Q: What is the target, and where does the binder sit?

A: It is a MerR-type helix-turn-helix domain protein from candidate phyla bacteria. The site centres on its strands and neighbouring loops, where a 68-residue minibinder lays down its first strand and first helix.

Q: The target sequence is: MAREKIRFLTIKEAAIFLGISPQTLRLWDKNGMLKPADKGKKNGYRFYCISDLQRFKQSHKAKKYLTTKKQNQKPTR

The starting binder is: SDIEIEVVGDPDDDDAINVLIALMERLIRALKREGKADDLEEEFEEAVSKGGSFESFMKLLNKIVKAL

Predicted complex (target, then binder):
């Protein structure tokens, strides 16, 4: 087997992966919707593990959020 | 040594370099708890002080991972 490779993303790359803004990820860290893997003790930079982001996309929380957002974007009038 | 770590991002982006630094700080704390960090901590502090490239920080990160 090949070596296991663990990939970490900046907040910008994580936002692109999820299709949201970096501001949303900062809010989600504060409200517990999605936590980063960690945050720099001195510099405050958040980093995300790509496997955690993949798991989040399949979660009930993520599906509920995306479904609600899609409904709000549809013309209902 | 069965694990390799990569930070995905633009090599010219300070955000990616700052994530590398944050990750190395965490791993060096783990090495210090095991009494293994002396040379690697000094190497890390020197690299941060001098300012390094993305590639030099990636190389140092994986050196730290191998020591765990």
């Amino acid at each position: 087997m090949a070596r296991e490779k663990i990939r970490f993303l900046t907040i910008k790359e994580a936002a692109i992966f999820l299709g949201i803004s970096p501001q949303t990820l900062r809010l989600w860290d504060k409200n517990g919707m999605l936590k980063p893997a960690d945050k720099g003790k001195k510099n405050g930079y958040r980093f995300y593990c790509i496997s955690d982001l993949q798991r989040f996309k399949q979660s009930h929380k993520a599906k509920k959020y995306l479904t609600t957002k899609k409904q709000n974007q549809k013309p209902t009038r | 040594s069965d694990i390799e770590i990569e930070v995905v991002g633009d090599p010219d982006d300070d955000d990616a370099i700052n994530v590398l630094i944050a990750l190395m700080e965490r791993l060096i704390r783990a090495l210090k708890r095991e009494g293994k960090a002396d040379d690697l901590e000094e190497e890390f502090e020197e690299a941060v002080s001098k300012g390094g490239s993305f590639e030099s920080f990636m190389k140092l990160l994986n050196k730290i991972v191998k020591a765990l």

How are substitutions in the binder judged?

A: Each round compares a variant with the incumbent, the best design so far. All structures, and all verdicts on whether binding rises, falls or holds, are computed rather than measured.

Q: Up, down or flat: how is V8→L predicted to affect binding?

A: Flat, so valine stays. On the binder's first strand, either residue rests against the target's R7 and L9 and pairs its backbone with the target's F8. The extra carbon seems to add nothing.

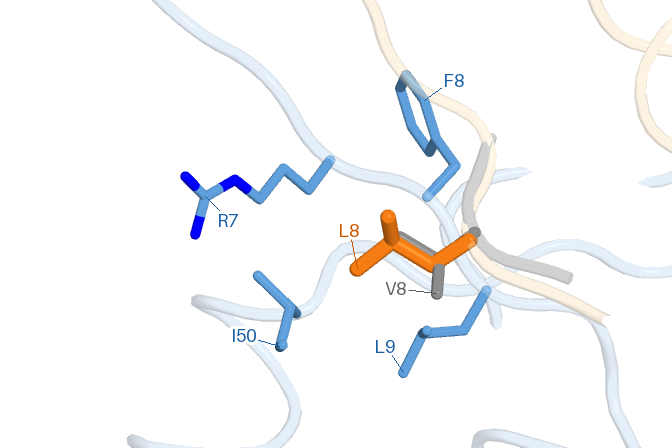
V8→L beside target R7, F8, L9 and I50, with the old side chain gray, the new one orange and target residues blue. Only one of the repeated predictions is pictured each time, with dashes for its possible hydrogen bonds; the text counts only contacts that most of the models share.

Q: What happens to predicted binding if we go with D15→M?

A: It gets much weaker. D15, in the binder's first helix, forms a salt bridge with the target's K12 and both hydrogen-bonds to and lies against its Y45. Methionine has no charge and accepts hydrogen bonds poorly, which may be why the variant has no reliable placement.

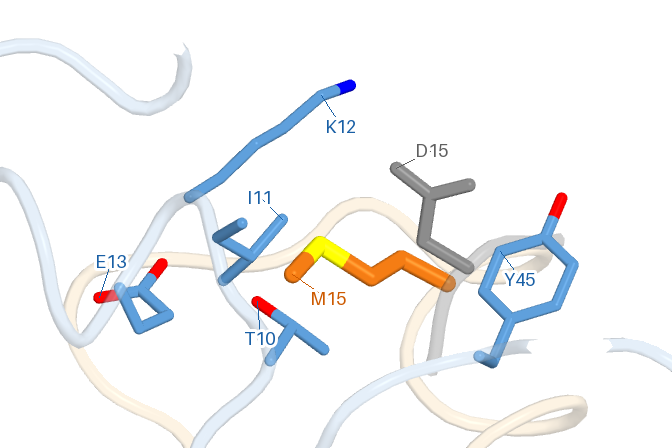
D15→M laid onto the incumbent's pose, near target T10, K12 and Y45.

Q: Could E6→P weaken the interaction?

A: Yes, it is expected to weaken it greatly, and the pose becomes uncertain. The binder's E6 makes backbone hydrogen bonds to the target's I6 and F8, plus salt bridges to its K5 and R7. Proline lacks an amide hydrogen and fits strands badly, so it probably disrupts the pairing.

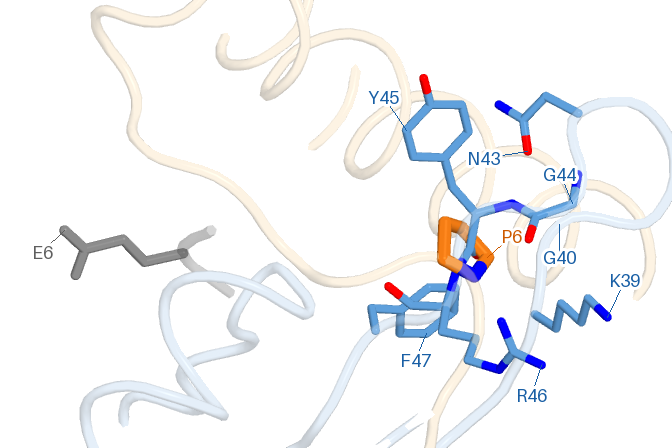
E6→P laid onto the incumbent's pose, with target Y45, R46 and F47 among the residues drawn.

Q: Does L23→F gain or lose affinity relative to the incumbent?

A: It loses a great deal of predicted affinity. L23, on the binder's first helix, nestles against the target's F8 and F47. Another ring might seem a natural partner, but no dependable complex emerges, suggesting that it is too bulky here.

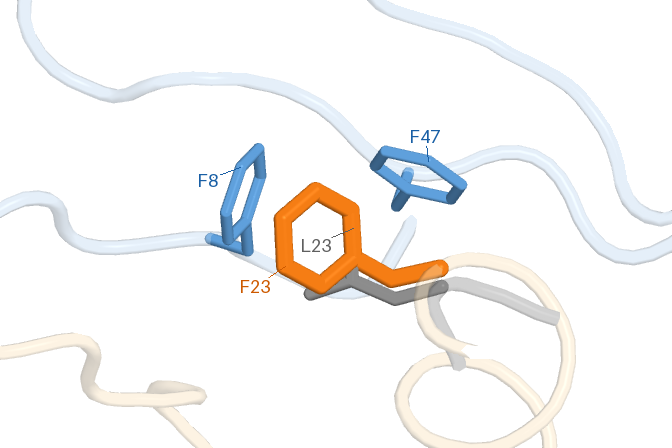
L23→F beside target F8 and F47.

Q: Does D13→E leave affinity intact?

A: No, predicted affinity drops sharply. D13, in the loop before the binder's first helix, forms a salt bridge with the target's K12. Glutamate keeps the charge, yet its complex cannot be placed with confidence. Aspartate's shorter reach or its effect on loop shape may matter.

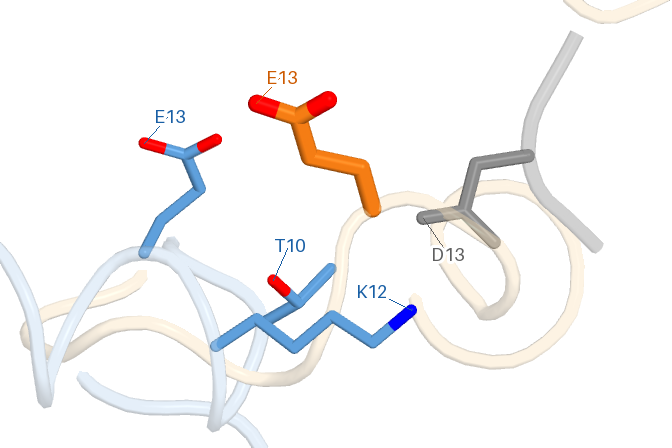
D13→E laid onto the incumbent's pose, near target T10, K12 and E13.

Q: Compare D15→N with the incumbent: which is predicted to bind more tightly?

A: The incumbent, and the variant's pose is doubtful. Asparagine could still hydrogen-bond to the target's Y45, but cannot form a salt bridge with its K12. The setback is smaller than with methionine, which suggests that polarity and shape help but that the charge matters too.

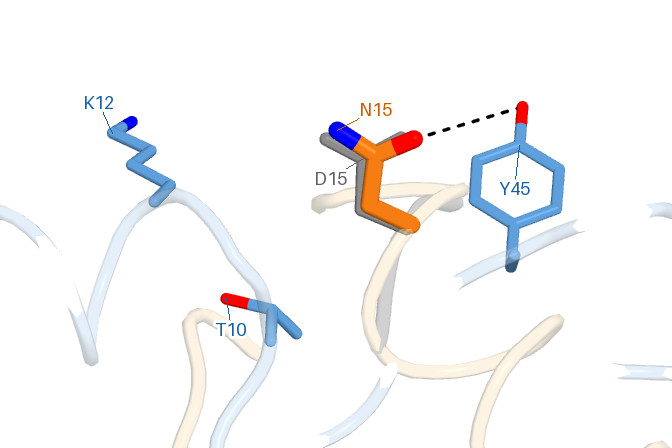
D15→N beside target T10, K12 and Y45.

Q: Is predicted binding up, down or flat with E6→M?

A: Far down, with no trustworthy pose. Unlike proline, methionine could keep the backbone bonds to the target's I6 and F8. It does put an uncharged, greasy chain beside the target's K5 and R7, which may be a poor match.

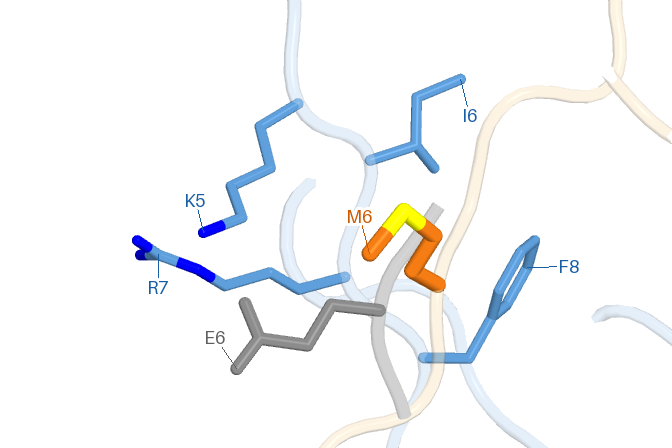
E6→M laid onto the incumbent's pose, near target K5, I6, R7 and F8.

Q: What happens if we go with E6→R?

A: Predicted binding is roughly unchanged, and glutamate stays. Arginine keeps the backbone bonds to the target's I6 and F8, but gives up the salt bridges and brings a like charge near its R7. Lost salt bridges alone therefore cannot explain methionine's result. Perhaps this position needs a hydrophilic, strand-compatible residue of either charge.

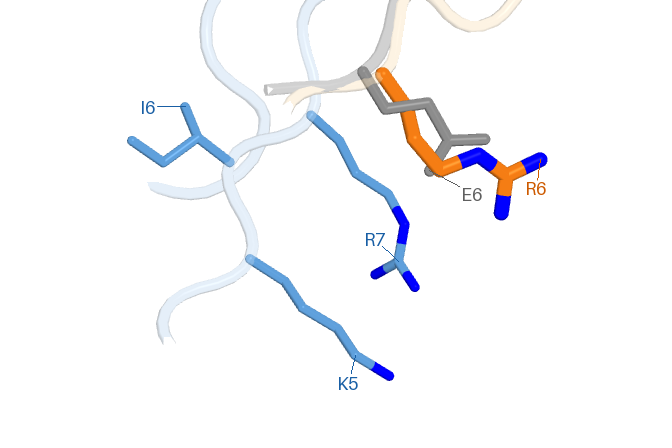
E6→R beside target K5, I6 and R7.

Q: Could L23→I weaken the interaction?

A: Unlikely; it is predicted to strengthen it, and this variant becomes the incumbent. Isoleucine meets the target's F8 and F47, as leucine does, while the binder's E4 and E6 pick up packing against the target's R3 and R7, respectively. Branching closer to the backbone may let the helix and strand settle better without extra bulk.

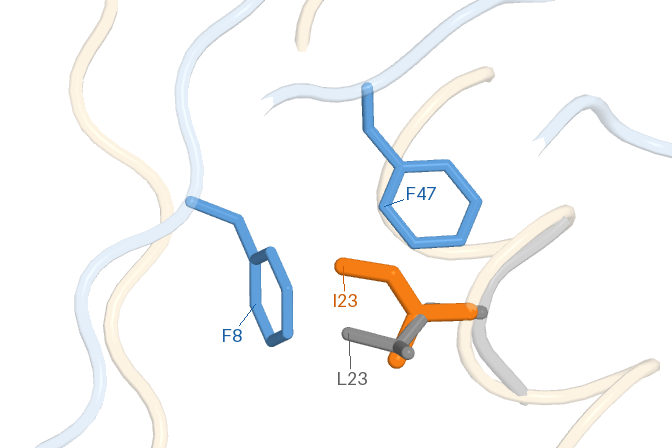
L23→I beside target F8 and F47.

Q: Does L27→F gain or lose affinity against that new incumbent?

A: It gains predicted affinity and is carried forward. L27, a helical turn beyond the binder's I23, has no lasting contact with the target, whereas phenylalanine reaches the target's F8. The ring plausibly extends the hydrophobic patch.

Elsewhere, the binder's V8, V19 and R26 now touch the target's E13, Y45 and F47, respectively. The binder's E4 stops packing against the target's R3, as does E6 against K5.

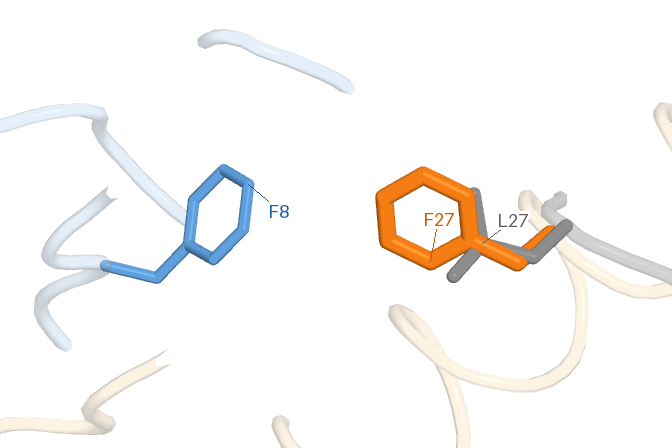
L27→F beside target F8.

Q: Does R26→H leave affinity intact?

A: No, predicted affinity actually increases, so histidine joins I23 and F27 in the incumbent. R26, on the binder's first helix, lies against the target's D38 and F47 and forms a salt bridge with D38. Histidine keeps both neighbours and trades the salt bridge for a hydrogen bond. A compact polar ring may suit this spot between an acid and an aromatic better than a long, flexible chain. The binder's I5 also gains the target's I6, while its V19 loses F47.

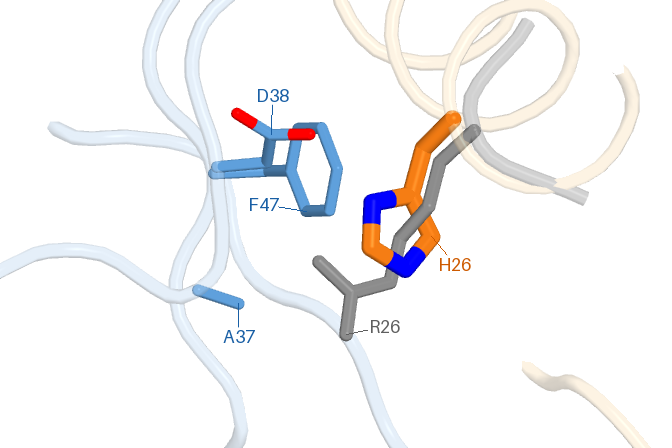
R26→H beside target A37, D38 and F47.

Q: Which is predicted to bind more tightly, D2→N or the incumbent?

A: Neither; they look equivalent, and aspartate stays. Near the binder's amino terminus, both residues make backbone hydrogen bonds with the target's E4. Asparagine also brushes the target's M1 and R3, but contacts at this fringe seem to count for little.

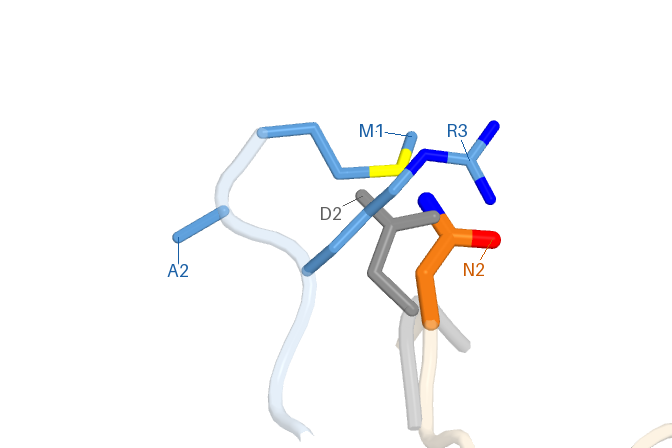
D2→N beside target M1, A2 and R3.

Q: Up, down or flat for K63→R?

A: Flat in the predictions, so lysine stays. The position is in the binder's third helix, where neither residue has a persistent contact with the target, and the charge is conserved.

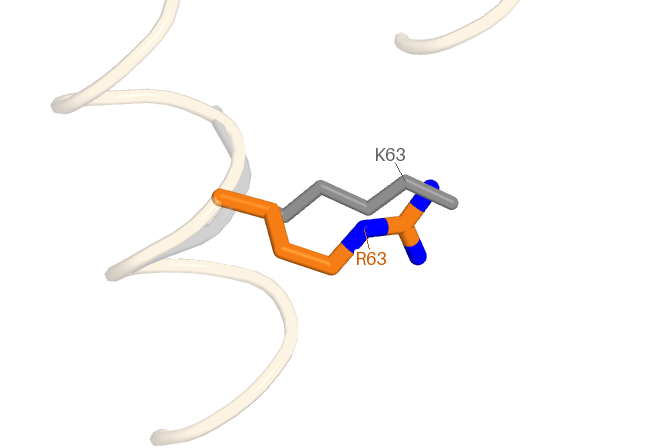
K63→R, with no target residue close enough to be drawn.

Q: What happens to binding with E25→T?

A: It is predicted to get much weaker. In the incumbent, E25 reaches from the first helix to lie along the target's K41 and hydrogen-bond to its backbone. Threonine holds no steady contact, probably because it is too short, and it is also less suited to helices. The binder's V19 regains the target's F47, evidently without making up the loss.

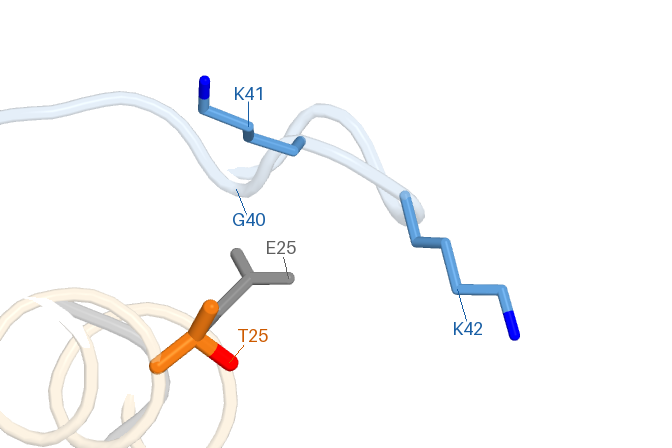
E25→T beside target G40, K41 and K42.

Q: Could I23→R weaken the interaction?

A: Yes, it is expected to weaken it severely, leaving no credible pose. The binder's I23 sits against the target's F8 and F47, and forcing a long, charged chain into that hydrophobic space is probably costly.

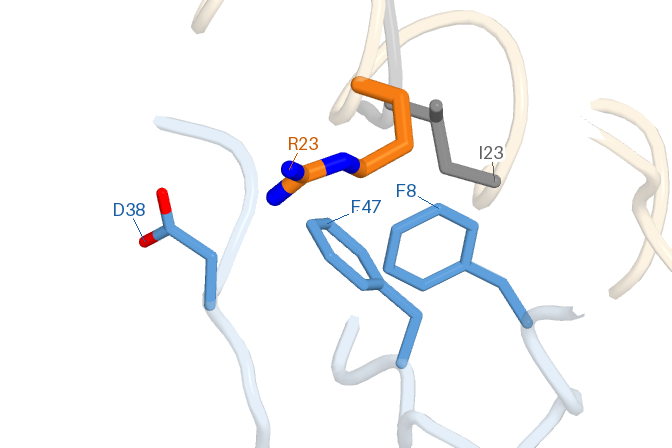
I23→R beside target F8, D38 and F47.

Q: Does I23→W gain or lose affinity relative to the incumbent?

A: It loses heavily in the predictions, again with an uncertain pose. Tryptophan is hydrophobic enough for the target's F8 and F47, but far larger than isoleucine. Together with phenylalanine and arginine, it points to a size limit here.

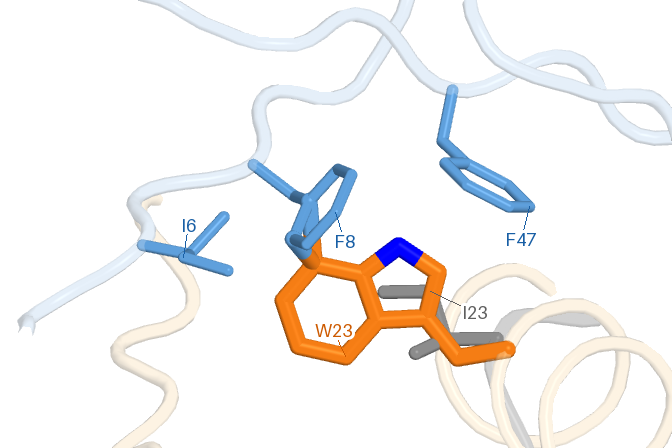
I23→W beside target I6, F8 and F47.

Q: Does E4→Q leave affinity intact?

A: Yes, predicted affinity is intact, and the incumbent stands. On the binder's strand, glutamine preserves the backbone bonds to the target's E4 and I6 and the packing against its K5, and adds a contact with its R3. The backbone appears to matter more than the charge.

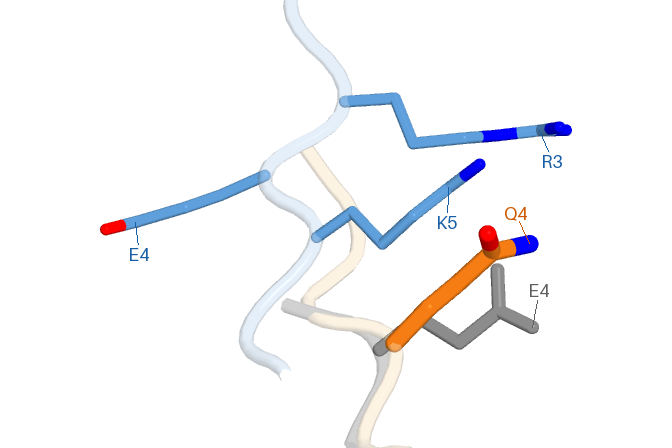
E4→Q beside target R3, E4 and K5.

Q: Between I5→M and the incumbent, which is predicted to bind more tightly?

A: The incumbent, by a wide margin. Both residues pack from the binder's strand against the target's I6 and F8, so the contacts do not explain the gap. Isoleucine's branched shape may brace the strand better than flexible methionine.

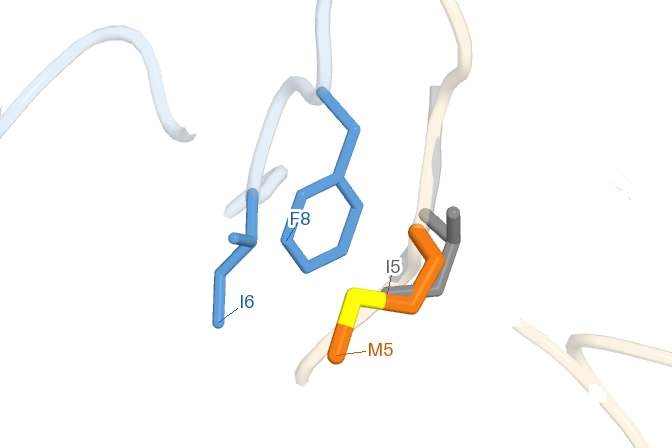
I5→M beside target I6 and F8.

Q: Up, down or flat: how is A22→M predicted to affect binding?

A: Steeply down, and the variant has no reliable placement. The methyl group of the binder's A22 rests on the target's F47. The first helix probably passes too close there to admit a long side chain.

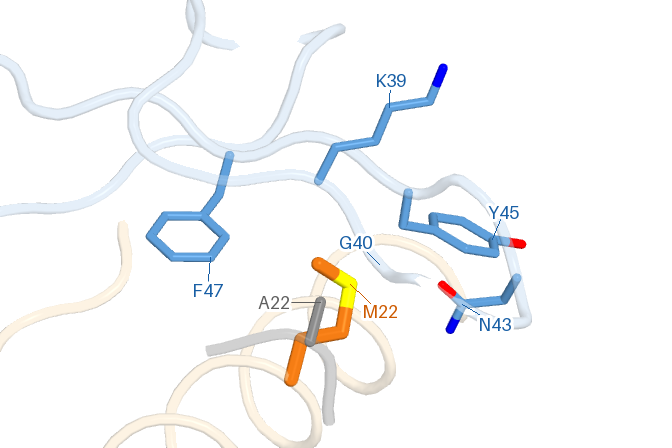
A22→M beside target G40, N43, Y45 and F47.

Q: Which design is best overall?

A: The one carrying L23→I/R26→H/L27→F. It is predicted to bind far better than the starting design, with a confidently modelled interface.

Its sequence is: SDIEIEVVGDPDDDDAINVLIAIMEHFIRALKREGKADDLEEEFEEAVSKGGSFESFMKLLNKIVKAL

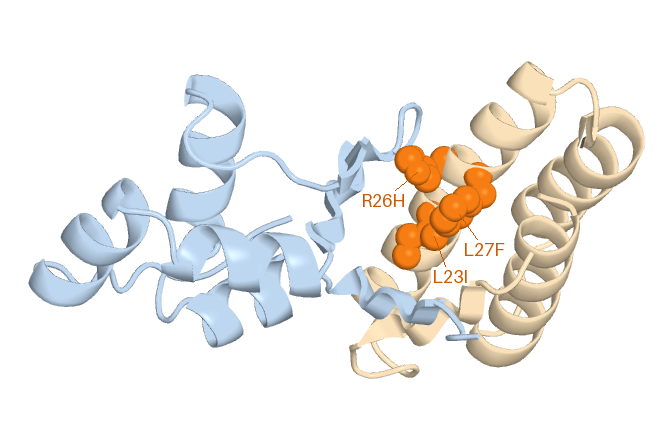
The whole final complex, with the target pale blue, the binder pale orange and the side chains that differ from the start as orange spheres.

Q: What does this target want from a binder?

A: The predictions favor a strand that pairs its backbone with the target's E4, I6 and F8. Along it, the binder does best with branched isoleucine at position 5, and with glutamate or arginine at 6 rather than methionine or proline. Positions 2, 4 and 8 tolerate the conservative substitutions tried.

They also favor a helix fitted closely over the target's F8 and F47. That means small alanine at binder position 22, compact isoleucine at 23, and phenylalanine at 27, where there is room to reach the target's F8. Histidine at 26 serves both the target's D38 and its F47.

Around this patch, the predictions favor aspartate at binder position 13 for the target's K12, aspartate at 15 for its Y45 and nearby K12, and glutamate at 25 to reach the backbone of its K41. The main things to avoid are extra bulk at 22 or 23, charge at 23, and changes to the length or charge of those acidic side chains, even ones that look conservative.